Interviewer: Let's open on the starting design, an 88-residue minibinder made of helices, and how it sits on its target, the sulfur relay protein TusC/DsrF from Ferrimonas.
Target sequence: MTESSLNLAVVFRTAPHGSARGREGLDLLLLSASYDQQCAAVFIGDGVYQLCQGQQPGLIDAKDYIATFKALPLYDVDTVVVCAESLQQRGLTAEQLVLPVSRCTPSEIAGLLANSQQVLTF
Starting binder sequence: SMSKENAQQKLEIMSELLRIEMESSPAFGPDSKPMQLLAETQRAINNGDWEKTEKVLEELLEEIKGKDAEAEEIVEERLKDVKRIRAQ

Predicted structure:
């Protein structure tokens, strides 16, 4: 059924504000990809804010590591997925995100996760 | 293969995806039977009660059948995972 199997899907479910969770997820993702693991970054719910510039202009930590998400393609993490319904519910568009993403429905994301060897949430 | 902790984590993510789909669907009211079953499913998963989780998911699938194909797919994937967990 699926065209490929992922070693790791990192699911971002929390906003960047006041938490190191997004930074921890990104660090794990980049480390795993540097060891040639097939990885995906998935953003659902409030996690979609991880990819937004300017949502919290005074939050230096959020701005700093948001730019680091742009490194994902350099590490051959080409599967970067955001929940389309989560964007819509928050009034966000793909043009507001710091890197190109695949917008997927909840069921498409569920299928991706079903075919992942390991799923970790942040 | 996944540990029980990883499987529970995955099912919790699947529960959020299902909630996102069902809450956005015009087919389901907030106090409807499908939404009640969704909440019951989450409680069963949180308790690690995989027998109950499977039973409630099967009931949920019957309640949503023909009303939201996206939600049906998510429930079917969750059922596969629960059956895999129970087989261990």
């Amino acid at each position: 059924m699926t065209e490929s199997s992922l070693n790791l899907a990192v699911v971002f479910r929390t906003a960047p504000h006041g938490s190191a969770r997004g930074r921890e997820g990104l660090d794990l993702l980049l480390l795993s990809a540097s060891y040639d693991q097939q990885c995906a970054a998935v953003f659902i719910g409030d996690g979609v804010y991880q990819l937004c510039q300017g949502q919290q202009p005074g939050l230096i930590d959020a701005k700093d590591y948001i730019a680091t998400f742009k490194a994902l393609p350099l590490y051959d993490v080409d599967t970067v997925v955001v929940c389309a319904e989560s964007l819509q519910q928050r009034g966000l568009t793909a043009e507001q995100l710091v890197l190109p993403v695949s917008r997927c429905t909840p069921s498409e994301i569920a299928g991706l996760l079903a075919n992942s060897q390991q799923v970790l949430t942040f | 293969s996944m540990s029980k902790e990883n499987a529970q984590q995955k099912l919790e993510i699947m529960s959020e995806l299902l909630r996102i789909e069902m809450e956005s669907s015009p087919a389901f009211g907030p106090d409807s039977k499908p939404m009640q079953l969704l909440a019951e499913t989450q409680r069963a998963i949180n308790n690690g009660d995989w027998e109950k989780t499977e039973k409630v998911l099967e009931e949920l699938l019957e309640e949503i059948k023909g009303k939201d194909a996206e939600a049906e797919e998510i429930v079917e994937e969750r059922l596969k995972d629960v059956k895999r967990i129970r087989a261990q």
Which parts of the binder touch the target?

Designer: Two helices do the work. In helix 1, the binder's Ile13, Met14, Leu17 and Ile20 lie on a mostly nonpolar patch of the target: Val11, Ile44, Pro106, Ile109, Ala110 and Leu113. Binder Glu16 forms a salt bridge with target Arg13, and binder Ser24 rests against target Glu85. In helix 4, the binder's Glu70 hydrogen-bonds to target Thr105 and Ser107, while Ile74 covers Pro106, Ser107 and Ala110. Every structure and every verdict on binding here is computed by a model; nothing has been measured.

Interviewer: The starting design is the first reference, then. How does S24V change affinity for the target?

Designer: It probably lowers it, by a large margin, so the reference stays. Ser24 sits near the end of helix 1, against target Glu85. With valine there, the model can't settle on a trustworthy placement, so no new contacts can be read. A nonpolar side chain is a poor partner for a charged glutamate, which may contribute, but that alone hardly explains so big a drop.

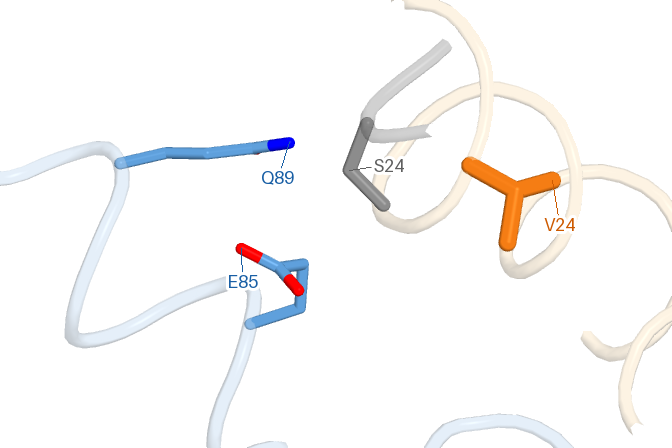
S24V, with the old side chain in gray, the new one in orange and target residues Glu85 and Gln89 in blue, the variant laid onto the earlier design's pose. The close-ups each come from a single predicted structure, whose polar contacts are dashed; a bond that most other predictions lack is treated as absent in the text.

Interviewer: Describe the predicted binding consequence of L17I + E70L.

Designer: Decline, and a large one; the reference is unchanged. Leu17, mid-helix 1, touches target Ile44, Pro106, Ile109 and Ala110. Glu70, on helix 4, hydrogen-bonds to target Thr105 and Ser107. The variant's pose is too uncertain to show what replaces those contacts. Leucine can't make glutamate's side-chain hydrogen bonds, a likely cost, but the two mutations come together and neither can be blamed alone.

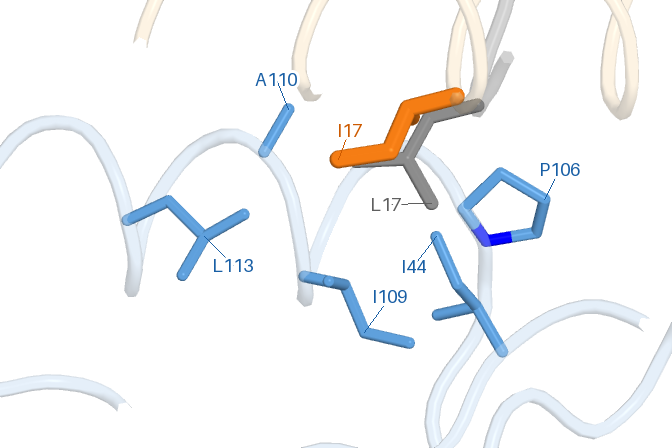
L17I beside target residues Ile44, Pro106, Ile109, Ala110 and Leu113.

Interviewer: If D81L went into the binder, would the complex with the target be more or less stable?

Designer: More stable, by prediction, and by a large margin. D81L is carried forward in the new reference. Residue 81 is on helix 4 and has no steady contact with the target, either as aspartate or as leucine. What changes is in helix 1, where binder Asn6 and Lys10 gain hydrogen bonds to the target's backbone at Gln117 and Ser116. How a distant leucine would bring that about, the contacts don't say.

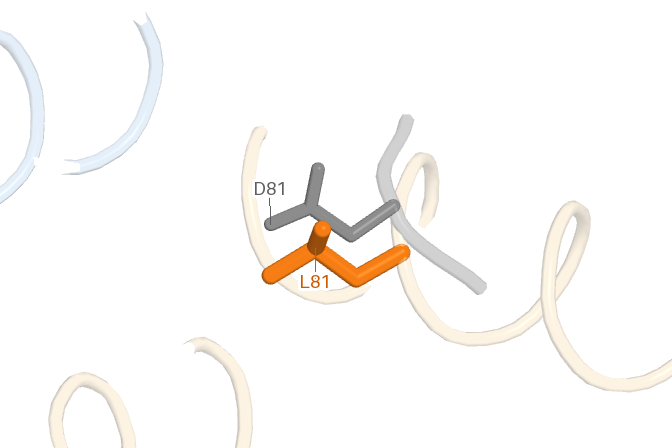
D81L on helix 4, with no target residue close enough to be drawn.

Interviewer: So if I introduce L17Y + E77K, does binding go down?

Designer: Yes, it's predicted to drop, and far; the reference holds. Leu17 has the same four target neighbors as before, and Glu77, on helix 4, only grazes target Ala114. The model has no reliable pose for the pair, so the new contacts are unknown. Tyrosine is bulkier than leucine and may not fit the same space, but E77K could share the blame.

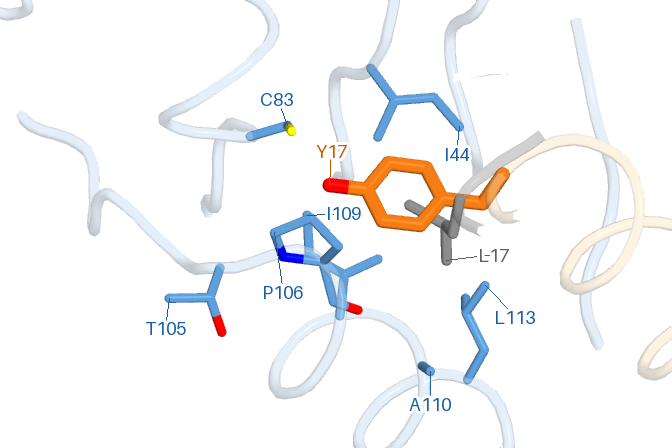
L17Y near target residues Ile44, Cys83, Thr105, Pro106, Ile109, Ala110 and Leu113.

Interviewer: Could you give me your best estimate of whether I20A strengthens, weakens or preserves binding to the target?

Designer: Weakens, by this estimate, so I20A is dropped. Ile20, in the second half of helix 1, lies against target Glu85 and Pro106. Alanine loses both and has only a faint touch on Gln89. Binder Ser24 gains a hydrogen bond to Glu85, but binder Met14 lets go of target Leu113. The likely reason is size: alanine is too small to cover what isoleucine covered.

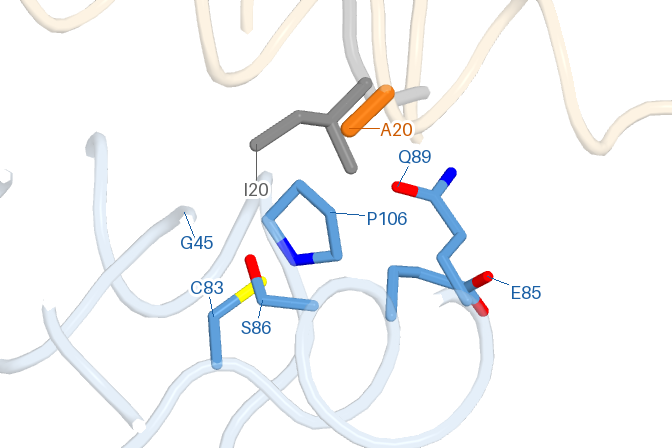
I20A with target residues Gly45, Cys83, Glu85, Ser86, Gln89 and Pro106.

Interviewer: How does E12D + E73K change affinity for the target?

Designer: It probably raises it, and both mutations join the reference. Glu12, on helix 1, has only a marginal contact with target Arg13, and Asp12 has no steady one. On helix 4, Glu73 brushes target Ser107, while Lys73 rests on it more firmly. Binder Lys10 loses a hydrogen bond to the backbone of target Leu113. The firmer contact at Ser107 may help, but the two changes aren't separated.

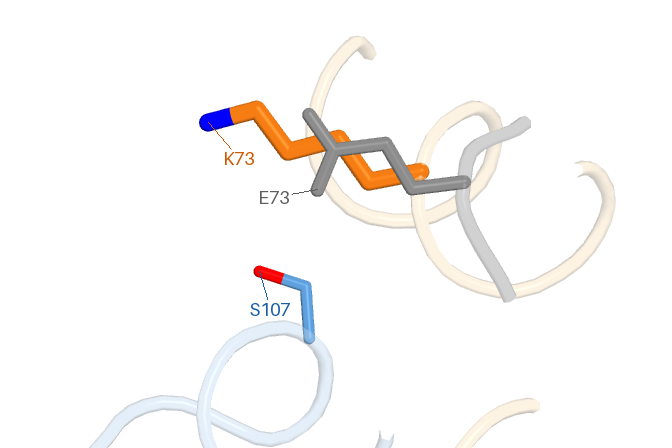
E73K beside target residue Ser107.

Interviewer: Describe the predicted consequence of I74Y.

Designer: Decline, and again a large one; the reference stays. Ile74 is the main nonpolar contact of helix 4, set against target Pro106, Ser107 and Ala110. With tyrosine, the modeled placement isn't dependable enough to read. Tyrosine is larger and carries a polar hydroxyl, so it may simply be a poor fit where isoleucine sits.

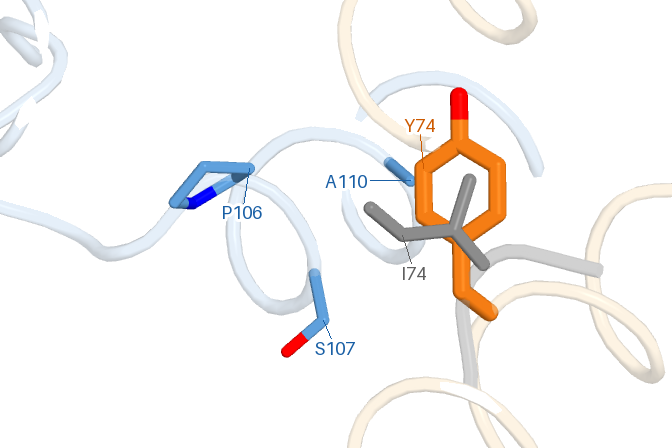
I74Y with target residues Pro106, Ser107 and Ala110.

Interviewer: If L17Q went in, would the complex be more or less stable?

Designer: Less stable, by a wide predicted margin, so Leu17 remains. This time position 17 changes alone, which makes the result easier to assign. Leucine covers target Ile44, Pro106, Ile109 and Ala110; for glutamine, no pose can be trusted. Glutamine is about as long as leucine but polar, and a polar side chain is probably costly against so nonpolar a surface.

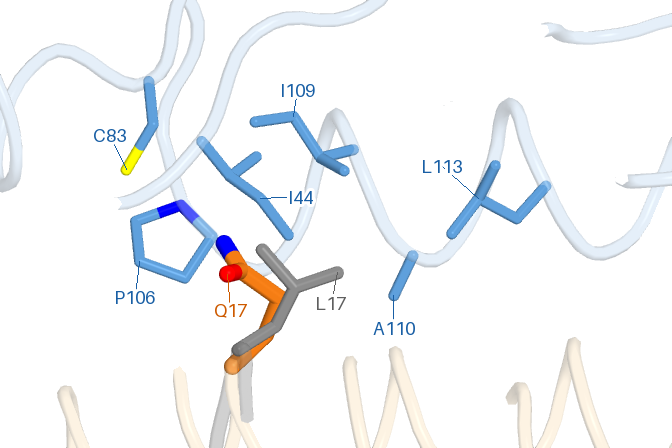
L17Q near target residues Ile44, Cys83, Pro106, Ile109, Ala110 and Leu113.

Interviewer: So if I introduce Q9N + L17V + E21Y, does binding go down?

Designer: Yes, it's expected to drop, and the reference is kept. All three sit on helix 1. Asn9 gains a hydrogen bond to the backbone of target Val119. Val17 keeps Ile44 and Pro106 but loses Ile109 and Ala110. Tyr21 still touches Pro106 and removes a negative charge that lay near target Glu85. Binder Asn6 and Ile13 pick up contacts too. Valine's smaller reach is a plausible weak point, though nothing here isolates it.

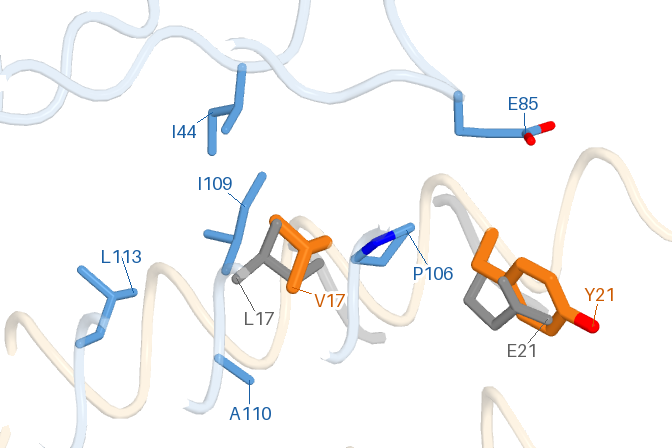
L17V and E21Y with target residues Ile44, Glu85, Pro106, Ile109, Ala110 and Leu113.

Interviewer: What's your best estimate for N6D + E70Y: does it strengthen, weaken or preserve binding?

Designer: Weakens, by this estimate, and heavily; neither mutation is kept. Near the start of helix 1, Asn6 hydrogen-bonds to the target's backbone at Gln117 and Val119, and Asp6 has no steady contact. On helix 4, Tyr70 still lies on target Ser107 but loses glutamate's hydrogen bonds to Thr105 and Ser107. Binder Gln9 gains one to the backbone of Thr121. The lost hydrogen bonds probably outweigh that gain, but the shares can't be divided.

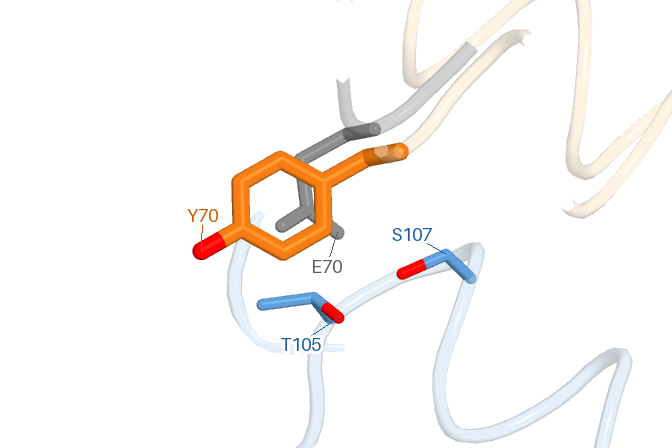
E70Y beside target residues Thr105 and Ser107.

Interviewer: How does S24L + E70Q change affinity?

Designer: It probably lowers it, by a lot, and the reference stands. Ser24 has only light contact with target Glu85 and Gln89, while Glu70 holds Thr105 and Ser107 through hydrogen bonds. The model gives no placement firm enough to show what Leu24 or Gln70 does. Glutamine is close to glutamate in size but lacks its charge, which may matter; S24L may matter as much.

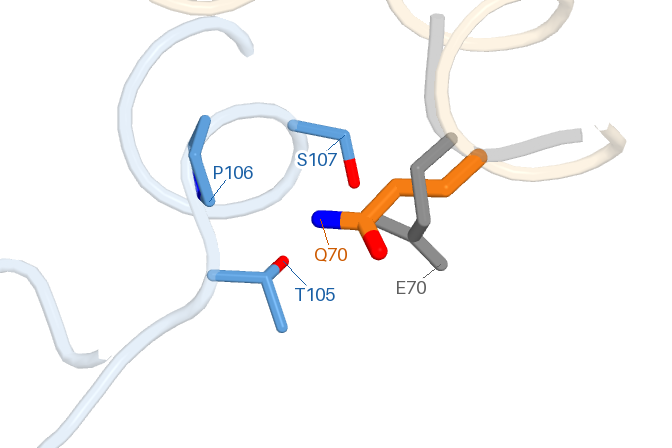
E70Q with target residues Thr105, Pro106 and Ser107, the variant laid onto the earlier design's pose.

Interviewer: And I13A + E16H + L17Q?

Designer: Decline, by prediction, and a large one, so all three are left out. They're neighbors on helix 1. Ile13 covers target Val11, Leu113 and Thr121; Glu16 pairs with target Arg13 and touches Ile44; Leu17 has its usual four contacts. The variant's pose is unreliable. Since L17Q alone is already predicted to be very costly, it could account for much of this, leaving I13A and E16H unjudged.

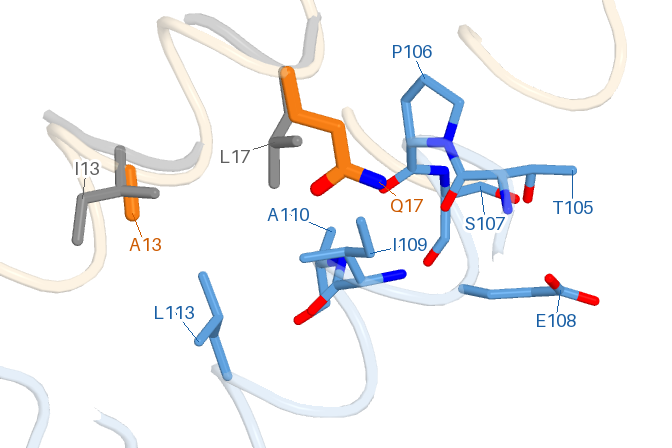
I13A and L17Q near target residues Thr105, Pro106, Ser107, Glu108, Ile109, Ala110 and Leu113, the variant laid onto the earlier design's pose.

Interviewer: If K10P + S24D went into the binder, would the complex be more or less stable?

Designer: Less stable, and by a large predicted margin; the reference doesn't move. Lys10, on helix 1, hydrogen-bonds to the backbone of target Ser116 and rests on Val119. Pro10 keeps only Val119, and binder Asn6 loses its hydrogen bond at Gln117. Asp24 gains a hydrogen bond to target Gln89 but brings a negative charge close to Glu85. Proline tends to disrupt helices, a likely problem here, though S24D may add to it.

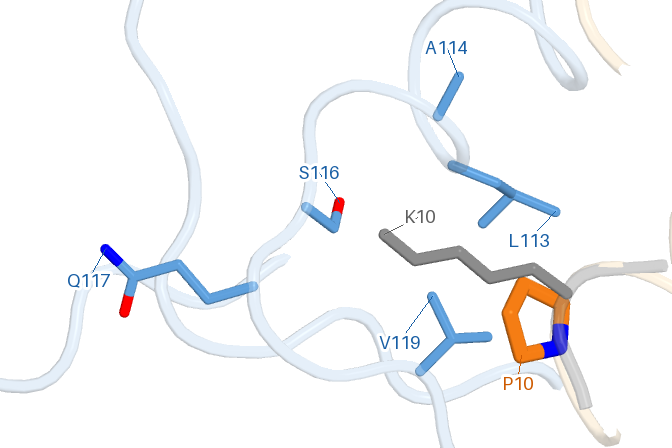
K10P with target residues Leu113, Ala114, Ser116, Gln117 and Val119.

Interviewer: So if I introduce S24K + I74D, does binding go down?

Designer: Yes, it's predicted to fall a long way, and the reference remains. Lys24 forms a salt bridge with target Glu85, and binder Asp12 forms one with target Arg13. On helix 4, though, Asp74 gives up Pro106 and Ala110 for a hydrogen bond to Ser107, binder Glu70 loses its hydrogen bond to Thr105, and binder Lys73 leaves Ser107. A charged side chain is probably a bad trade for isoleucine's nonpolar cover, but the pair isn't separated.

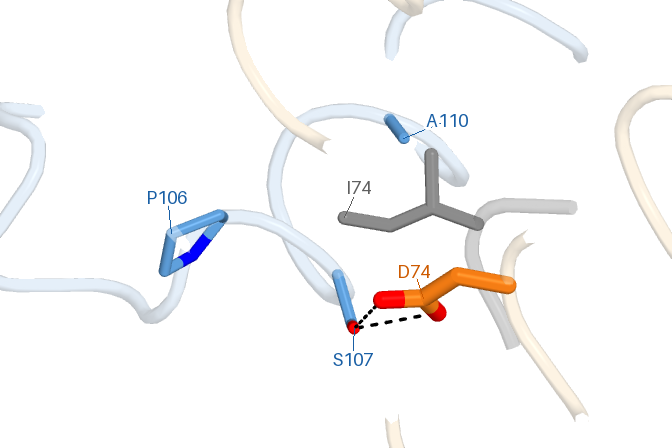
I74D beside target residues Pro106, Ser107 and Ala110.

Interviewer: Does N6F strengthen, weaken or preserve binding, by your best estimate?

Designer: Weakens, by this estimate, so asparagine stays. Asn6 hydrogen-bonds to the target's backbone at Gln117 and Val119. Phe6 lies on target Gln118 instead and makes neither bond. Phenylalanine's side chain can't hydrogen-bond as asparagine's does, and the new contact apparently doesn't make up for it.

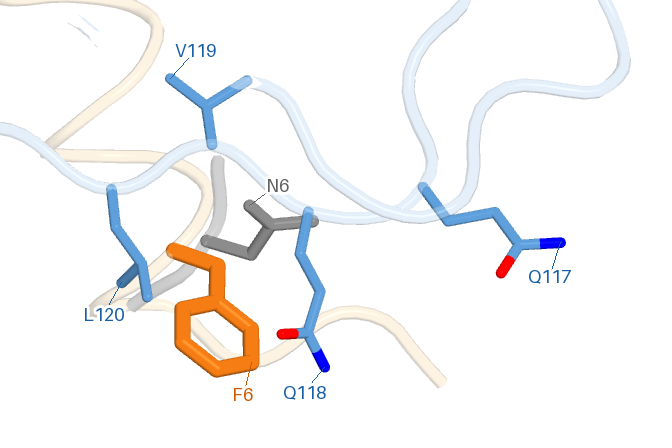
N6F with target residues Gln117, Gln118, Val119 and Leu120.

Interviewer: How does K10V + M14V change affinity?

Designer: It probably lowers it, and the reference is unchanged. Val10 keeps target Val119 and adds Leu113, but loses lysine's hydrogen bond to the backbone of Ser116. Val14 keeps Ala110 and loses Ala114. Elsewhere, binder Asn6 gains target Gln118, Asp12 gains a salt bridge with Arg13, and Glu16 comes off Ile44. Valine is shorter than either residue it replaces, so lost reach is a fair guess, with the shares unknown.

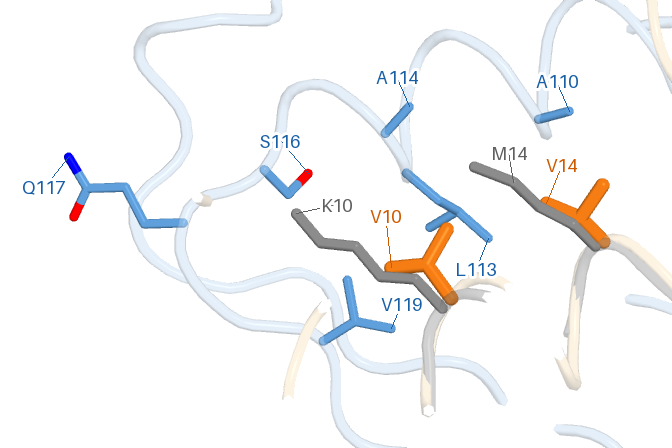
K10V and M14V near target residues Ala110, Leu113, Ala114, Ser116, Gln117 and Val119.

Interviewer: A verdict on the predicted consequence of I13V + K73E + E77L?

Designer: Improvement. All three enter the reference, which returns position 73 to its original glutamate. On helix 1, Val13 keeps target Val11 and Leu113 but gives up Thr121. On helix 4, Glu73 still rests on Ser107, and Leu77 now lies on Ala110, where Glu77 only skimmed Gly111 and Ala114. Binder Asn6 adds Gln118, and Gln9 adds a hydrogen bond to Thr121. Leucine suits a nonpolar neighbor like alanine better than glutamate does, so E77L may help, but it's never tested alone.

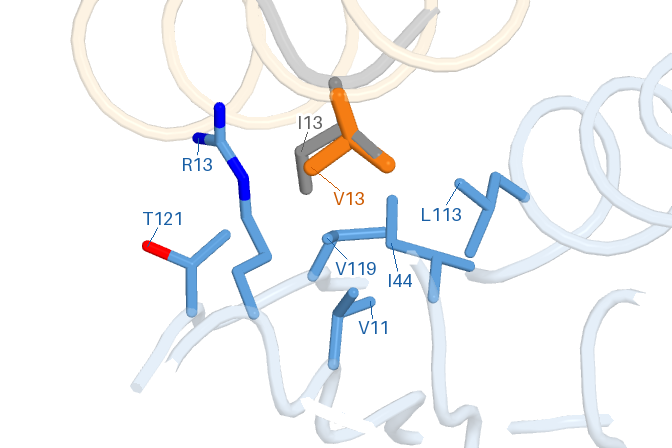
I13V with target residues Val11, Arg13, Ile44, Leu113, Val119 and Thr121.

Interviewer: If M14R went in, would the complex be more or less stable?

Designer: Less stable, by a large predicted margin, so Met14 stays. Methionine, mid-helix 1, covers target Ala110, Leu113 and Ala114. Arginine keeps only a glancing touch on Ala114, while binder Gln9 loses Val119 and binder Ile74 loses Ala110. A positive charge is probably unwelcome on this nonpolar patch.

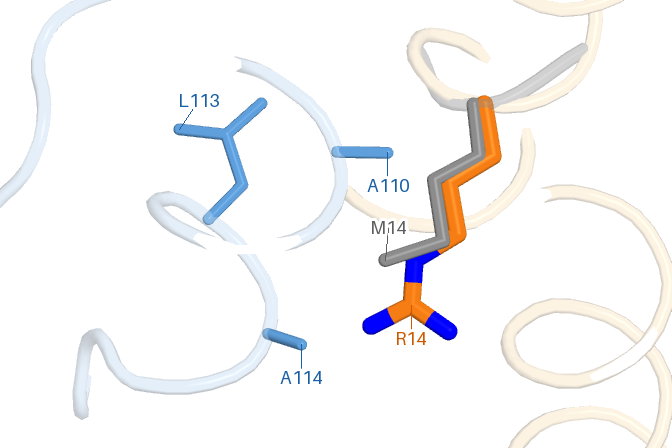
M14R beside target residues Ala110, Leu113 and Ala114.

Interviewer: So if I introduce I74D by itself, does binding go down?

Designer: Yes, it's predicted to drop, and isoleucine is kept. Asp74 holds target Ser107, with a hydrogen bond, but loses Pro106 and Ala110. Binder Lys10 gains a hydrogen bond to the backbone of Leu113 and Asp12 a salt bridge with Arg13, yet binder Met14 loses Leu113 and Ala114. As before, a charged group seems a poor substitute for nonpolar cover.

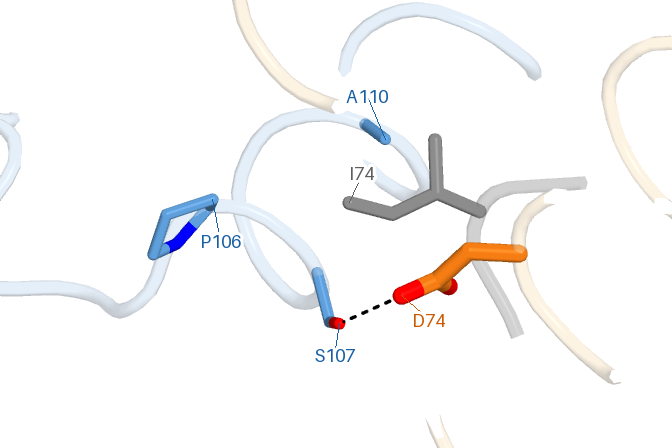
I74D with target residues Pro106, Ser107 and Ala110.

Interviewer: Which design is the overall best, then?

Designer: The one that brought in I13V + K73E + E77L. Against the starting design it carries E12D, I13V, E77L and D81L, and it's predicted to bind far better.
Final binder sequence: SMSKENAQQKLDVMSELLRIEMESSPAFGPDSKPMQLLAETQRAINNGDWEKTEKVLEELLEEIKGKDAEAEEIVELRLKLVKRIRAQ

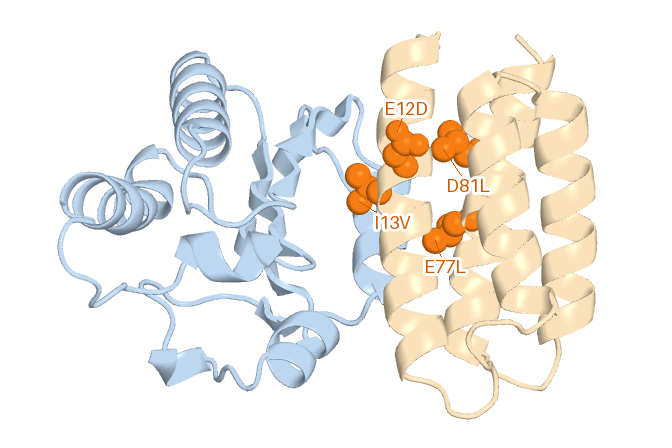
The whole final complex, with the target in pale blue, the binder in pale orange and the side chains that differ from the start as orange spheres.

Interviewer: What does this target want from a binder?

Designer: The predictions favor a nonpolar stripe along helix 1, facing target Ile44, Pro106, Ile109, Ala110 and Leu113. Leucine at 17 is the firmest preference: glutamine fails alone, and isoleucine, valine and tyrosine all sit in weaker combinations, so being nonpolar isn't enough. Position 14 favors methionine over arginine, and position 20 favors isoleucine over alanine. Position 13 accepts valine, at least alongside its partners.

At the start of that helix, side chains that hydrogen-bond to the target's backbone look valuable. Asparagine at 6 is preferred to phenylalanine, and lysine at 10 looks worth keeping, though its replacements were never tried alone. Glutamate at 16 pairs with target Arg13, but its own worth is untested.

On helix 4, position 74 favors isoleucine over tyrosine or aspartate. Glutamate at 70 looks useful for its hydrogen bonding near Thr105 and Ser107, since every design replacing it is weaker, always with a second mutation present. Leucine at 77 is promising but unproven alone. Position 73 appears in improved designs as both lysine and glutamate, so its charge remains an open question.

What to avoid is charge or polarity against the nonpolar patch, and changes at serine 24: valine fails there alone, and leucine, aspartate and lysine fail in company. And D81L is a reminder to look beyond the interface, because a large predicted gain comes from a residue that never touches the target.